# Nanobody variants against a putative pterin-4-alpha-carbinolamine dehydratase

The target is a putative pterin-4-alpha-carbinolamine dehydratase from Bacteroidota.

Target sequence: MKKLSEQEIESQLAKLDGWDYANGAIETSFEFKDFKETFSVMTRIAFECEAQGHHPDWSNVYNSLHIRLNTHDVGGLTEKDFKLAHSIEAIIESE

Starting nanobody, with both chains numbered sequentially: EVQLVESGGGLVQPGGSLRLSCAASGRGVYINIMAWYRQAPGKGRELVAGIDRDGSTIYADSVKGRFTISRDNAKNTLYLQMNSLRPEDTAVYYCAAVRVPSVDLYNEDLDTFQYWGQGTLVTVSS

Modelled complex:
Amino acid sequence: MKKLSEQEIESQLAKLDGWDYANGAIETSFEFKDFKETFSVMTRIAFECEAQGHHPDWSNVYNSLHIRLNTHDVGGLTEKDFKLAHSIEAIIESE
Amino acid sequence: EVQLVESGGGLVQPGGSLRLSCAASGRGVYINIMAWYRQAPGKGRELVAGIDRDGSTIYADSVKGRFTISRDNAKNTLYLQMNSLRPEDTAVYYCAAVRVPSVDLYNEDLDTFQYWGQGTLVTVSS
């Protein structure tokens, strides 16, 4: 598991719309119709996190979900962070 | 994916008024800052007005007192009421948005805005 360089991160961010990069992490927010929808989406994300063996630092207030990803073991970002970010976006876009 | 669709553009005489709208759509859409930009022929894209979720606003000096930006957070819809229109207001008007909550309203860099609409043309002429 390799810590990405700034150039590699820039390249990965070009493929990932809507995520901010700061302080060795990528982060974004989502807003849903209500708490039930938000929790349902979080549950689907949680199962995907277990399947990938990679987990976010995230928070939820009612219909709002904030997600922050990094790879603690390397003190920065790895391919796992971007893989999970893409999976999260796909889950949210699916019906 | 956030999609922005502008409406309300058209032809209007000097001194007239128009109201622009921008509807944001997408599943799980969170929008921190929304803004109006405009681009006149042969010129760069310039900020017209911006608004955050709390209702704080900024305006370009050229439109202060004539234009009013507002938003409806429940509908994720942005508005621009344009009064006392002048020929120099002629431009394509673009809706722009930032999802990331850490972005400050006072950041006017075009690269800060992640989503852009297709634009709506406003023509002010006799």

All structures and outcomes here are computed predictions that no measurement has verified.

1. When G28L, Y30A and V100S are introduced into the binder, the predicted complex is weaker. Originally, G28 makes a backbone hydrogen bond with target E31, Y30 lies against target strand residues S29, F30 and E31, and V100 rests on target D20. The variant has no reliable pose, so lost packing is only a plausible cause.

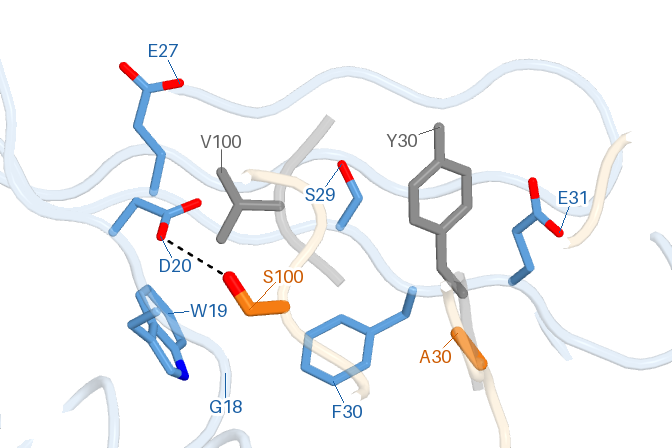
Y30A and V100S near target D20 and S29 to E31, with old side chains gray, new ones orange and target residues blue. Each close-up shows one of several predicted models, with close polar atoms joined by dashes; the text follows the consensus of the predictions, so the two can differ.

2. Checked in silico, R27E with Y115P looks like a large downgrade. Binder R27 forms a salt bridge with target E37 and bonds to the backbone of target I92, while Y115 contacts target D17. The new pose is uncertain, but glutamate may be repelled by this acidic patch, and proline may distort CDR3.

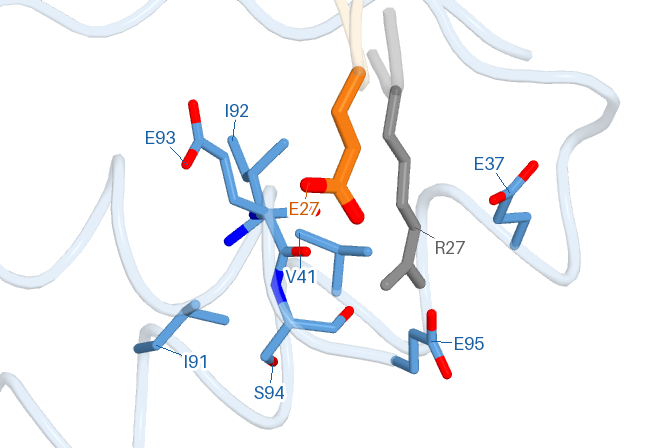
R27E laid onto the earlier pose, near target E37, I92 and E95.

3. Upon V29K, the complex is predicted to form less readily. V29, in CDR1, only grazes target E31. Lysine might seem a good partner for that acid, but the variant cannot be placed confidently, and the contacts do not explain the loss.

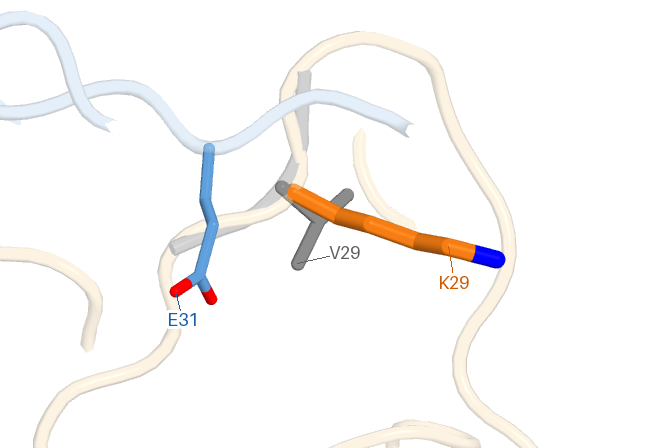
V29K beside target E31.

4. When R53K and R99K are introduced, the modelled complex is weaker. R53, in CDR2, pairs with target E31. R99, in CDR3, pairs with target E89 and hydrogen-bonds to target T28 and the D17 backbone. No dependable pose emerges. Lysine keeps the charge, so arginine's reach or extra hydrogen-bond donors probably matter at one or both sites.

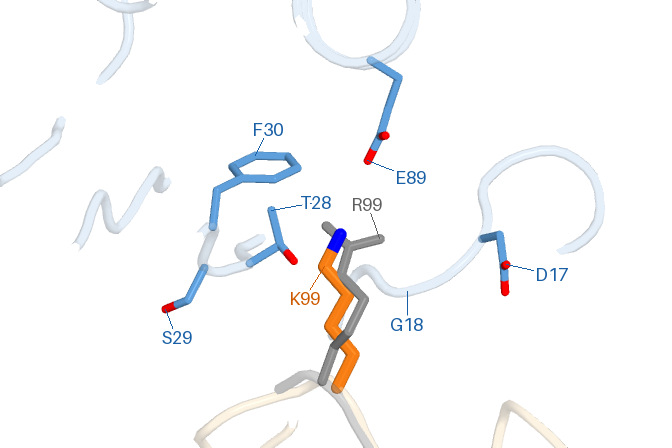
R99K among target D17, G18, T28 and E89.

5. Checked in silico, G28A with R53K looks like a downgrade. Both original residues hold target E31, G28 through its backbone and R53 through a salt bridge. Without a trustworthy pose or a test of either replacement alone, the blame cannot be assigned.

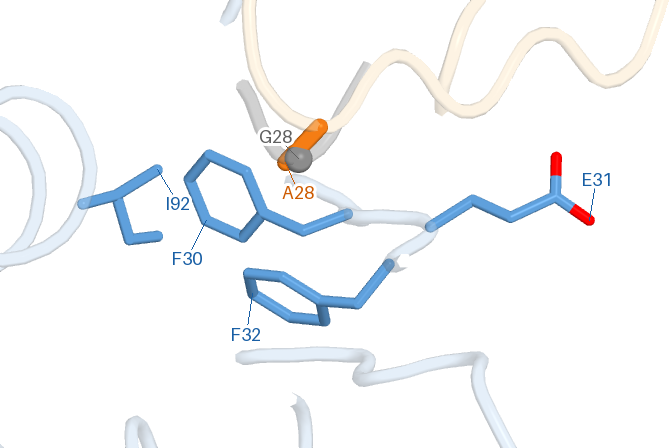
G28A near target F30, E31, F32 and I92.

6. Upon V100Q, the complex is predicted to form far more readily. Valine touches only target D20, whereas glutamine lies along G18, W19 and D20. Binder S102 gains a backbone hydrogen bond to target D20, although R99 loses its bond to target T28. A longer, polar side chain appears to suit this junction of loop and strand. This variant becomes the running best.

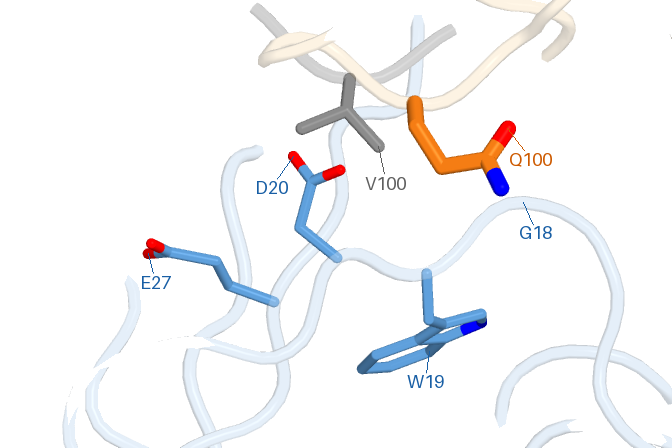
V100Q beside target G18, W19 and D20.

7. When G28N and Q114R are introduced, the predicted complex is far weaker than the running best. R114, in CDR3, gains a salt bridge with target D17. N28 meets target F32 and I92, but binder positions 28 and 29 both lose their backbone bonds with target E31, and Q100 leaves target W19. These losses may outweigh the new charge pair.

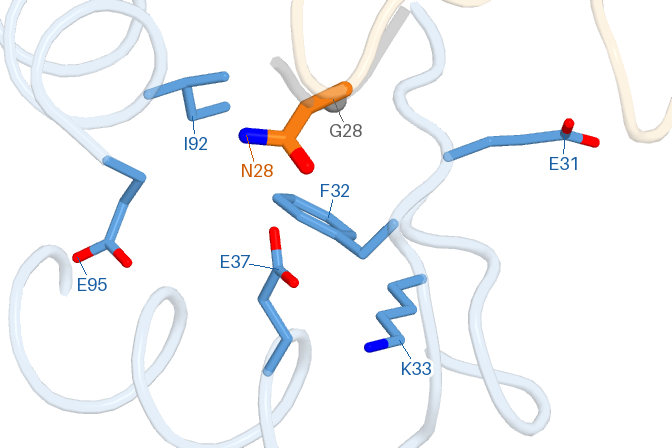
G28N near target E31, F32 and I92.

8. Checked in silico, V29L with S102M and Q114R looks like a large upgrade. L29 keeps the backbone bond with target E31. M102 retains its backbone bond to target D20 and trades serine's side-chain bond for packing against target D20 and E27. R114 turns a faint contact with target D17 into a salt bridge, while R27 loses its bridge to target E37. Added packing and charge pairing plausibly help, and all three replacements carry forward.

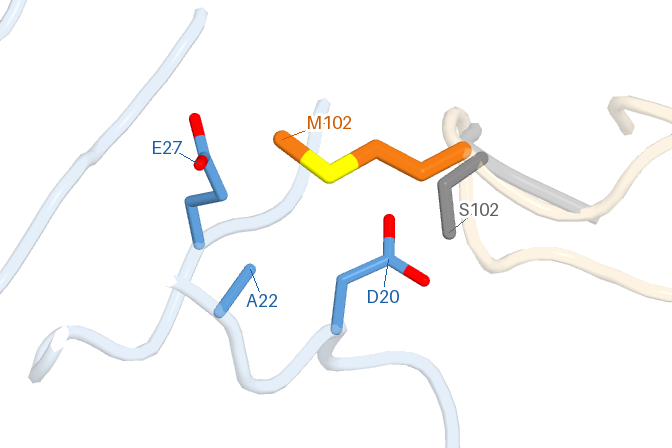
S102M beside target D20, A22 and E27.

9. Upon G28N and R99A, the complex is predicted to form far less readily. G28 pairs with the backbone of target E31, and R99 engages target D17, G18 and E89. The variant has no credible pose. Alanine lacks arginine's charge and reach, a likely cost, though its effect is not isolated.

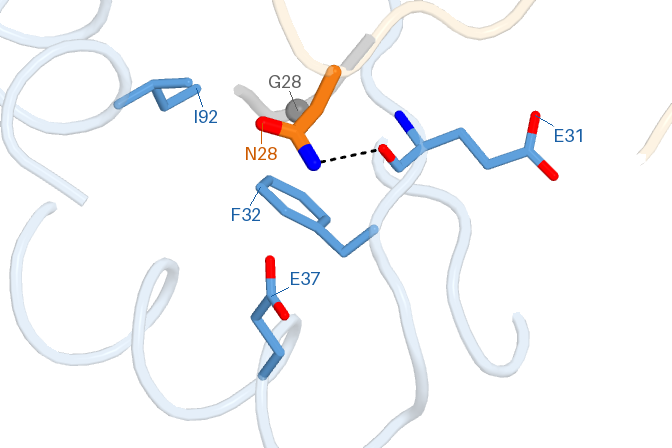
G28N near target E31, F32, E37 and I92.

10. When R27G, G28A and L29I are introduced, the modelled complex is far weaker. Glycine gives up R27's contacts with target I92, E93 and E95, I29 loses the backbone bond with target E31, and the pose shifts. A28 keeps its backbone bond and adds contact with target F32, making its two neighbours the likelier causes.

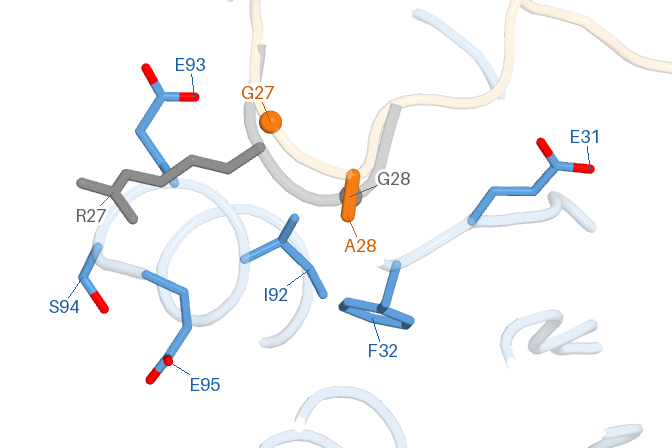
G28A and R27G near target E31, F32 and I92 to E95.

11. Checked in silico, Y30H with Q100W looks like a large downgrade. H30 stays on the target strand and hydrogen-bonds to its S29. W100 abandons target G18 to D20 for E27, T28, S29 and H66, and binder M102 loses its backbone bond to target D20. Tryptophan may be too bulky for glutamine's site.

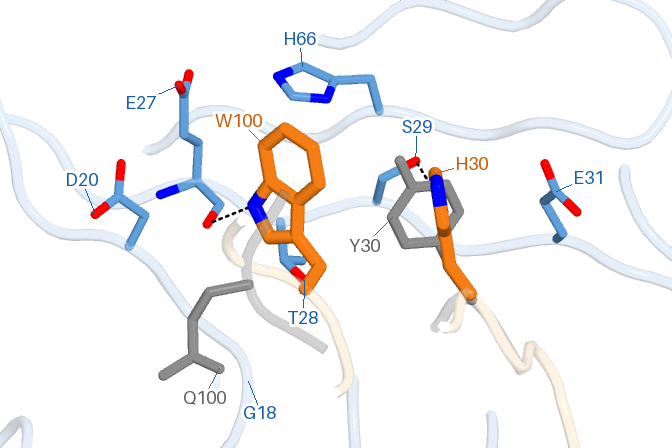
Q100W and Y30H with target D20, E27 to S29 and H66.

12. Upon R27K, L29G and R114Y, the complex is predicted to form far less readily. K27 packs much as arginine does but loses the bond to the backbone of target E93. Y114 touches target D17 without a salt bridge. G29 still bonds to target E31, though its flexibility may loosen CDR1. Any of these could contribute.

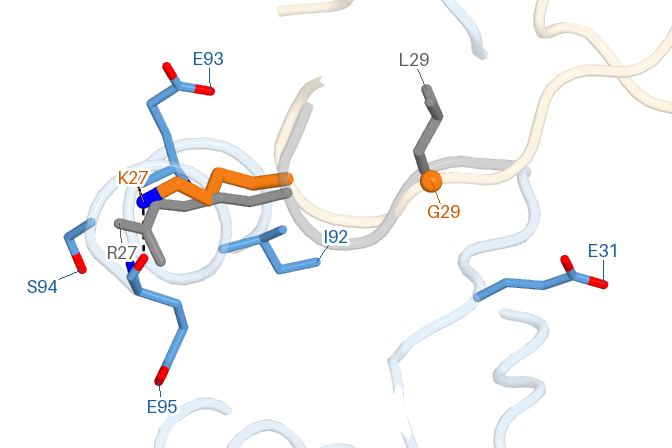
R27K and L29G near target E31 and I92 to E95.

13. When G28N and E108I are introduced, the predicted complex is tighter. N28 rests against target F30 and, unlike in variant 7, hydrogen-bonds to the backbone of target E31. Binder R27 leaves target E93 and regains its salt bridge with E37, despite nearing the positive target R44. Binder position 108 has no steady contact before or after, so contacts cannot explain its role. Asparagine's value may depend on its surroundings. Both replacements join the running best.

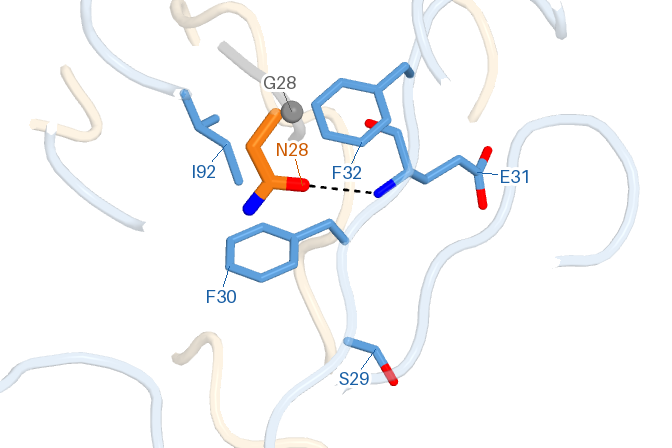
G28N beside target F30, E31 and F32.

14. Checked in silico, N28M with Y30L and Y115H looks like a large downgrade. M28 still touches target F30 but loses the hydrogen bond to target E31. L30 reaches only target E31, where tyrosine also covers S29 and F30. H115 preserves the contacts with target D17, which suggests the damage lies in CDR1.

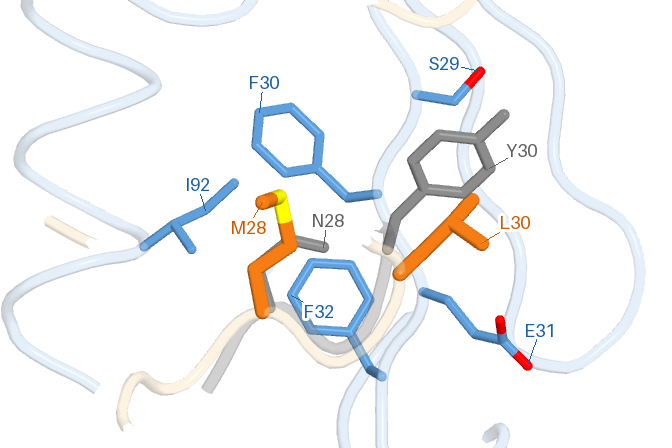
N28M and Y30L along target S29 to F32.

15. Upon Y30N and R99F, the complex is predicted to form far less readily. Y30 covers target S29 to E31, and R99 now forms salt bridges with target D17 and E89. The new pose is unreliable, but asparagine offers less surface, and phenylalanine cannot complement those acids.

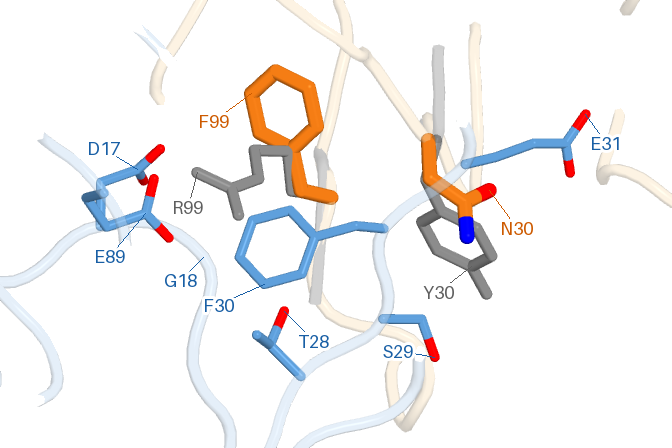
R99F and Y30N laid onto the earlier pose, near target D17, S29 to E31 and E89.

16. When N28A, Q100S and M102S are introduced, the modelled complex is far weaker. Both serines hydrogen-bond to target D20, but they give up packing against target G18, W19, A22 and E27. A28 pairs with the backbone of target E31, while R27 loses target E37. Small polar residues seem a poor exchange for broad coverage.

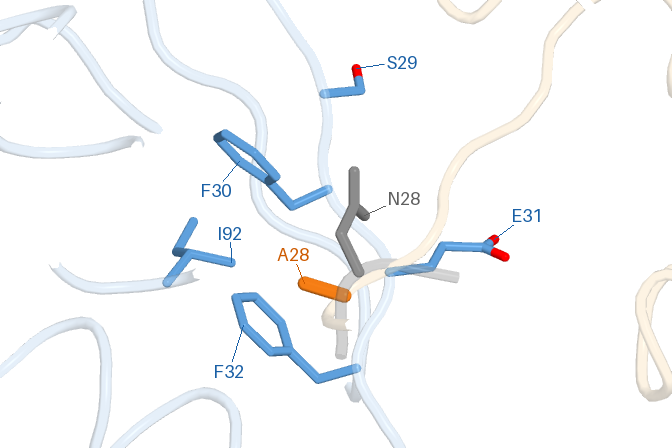
N28A near target F30, E31 and F32.

The best design overall is variant 13, which is predicted to bind far better than the start. It carries G28N, V29L, V100Q, S102M, E108I and Q114R.

Final sequence: EVQLVESGGGLVQPGGSLRLSCAASGRNLYINIMAWYRQAPGKGRELVAGIDRDGSTIYADSVKGRFTISRDNAKNTLYLQMNSLRPEDTAVYYCAAVRQPMVDLYNIDLDTFRYWGQGTLVTVSS

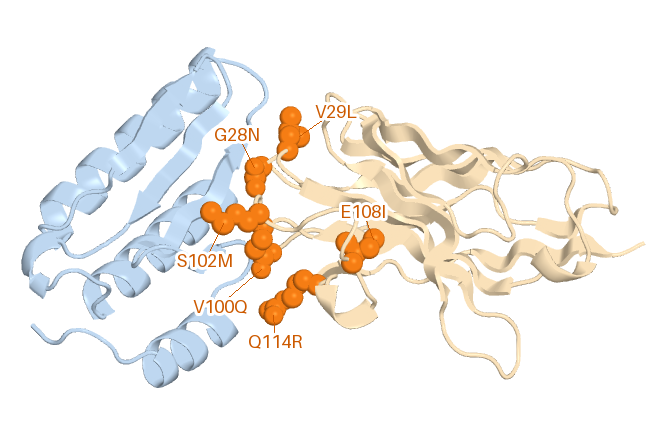
The final complex, with the target pale blue, the binder pale orange and side chains that differ from the start as orange spheres.

The predictions favor a binder that meets this target's acids with arginines: R27 for target E37, R53 for target E31, R99 for target D17 and E89, and R114, beside Y115, for target D17. In CDR1, they favor hydrogen bonds from positions 28 and 29 to the backbone of target E31, with tyrosine at 30 covering that strand. In CDR3, they favor long, flexible side chains around target D20, namely Q100 and M102. Only Q100's benefit is shown in isolation.

The predictions disfavor lysine at binder position 29. On the less direct evidence of combined replacements, they also argue against replacing the interface arginines, even with lysine, shrinking Y30, putting serine or tryptophan at 100, and breaking the bonds to the backbone of target E31.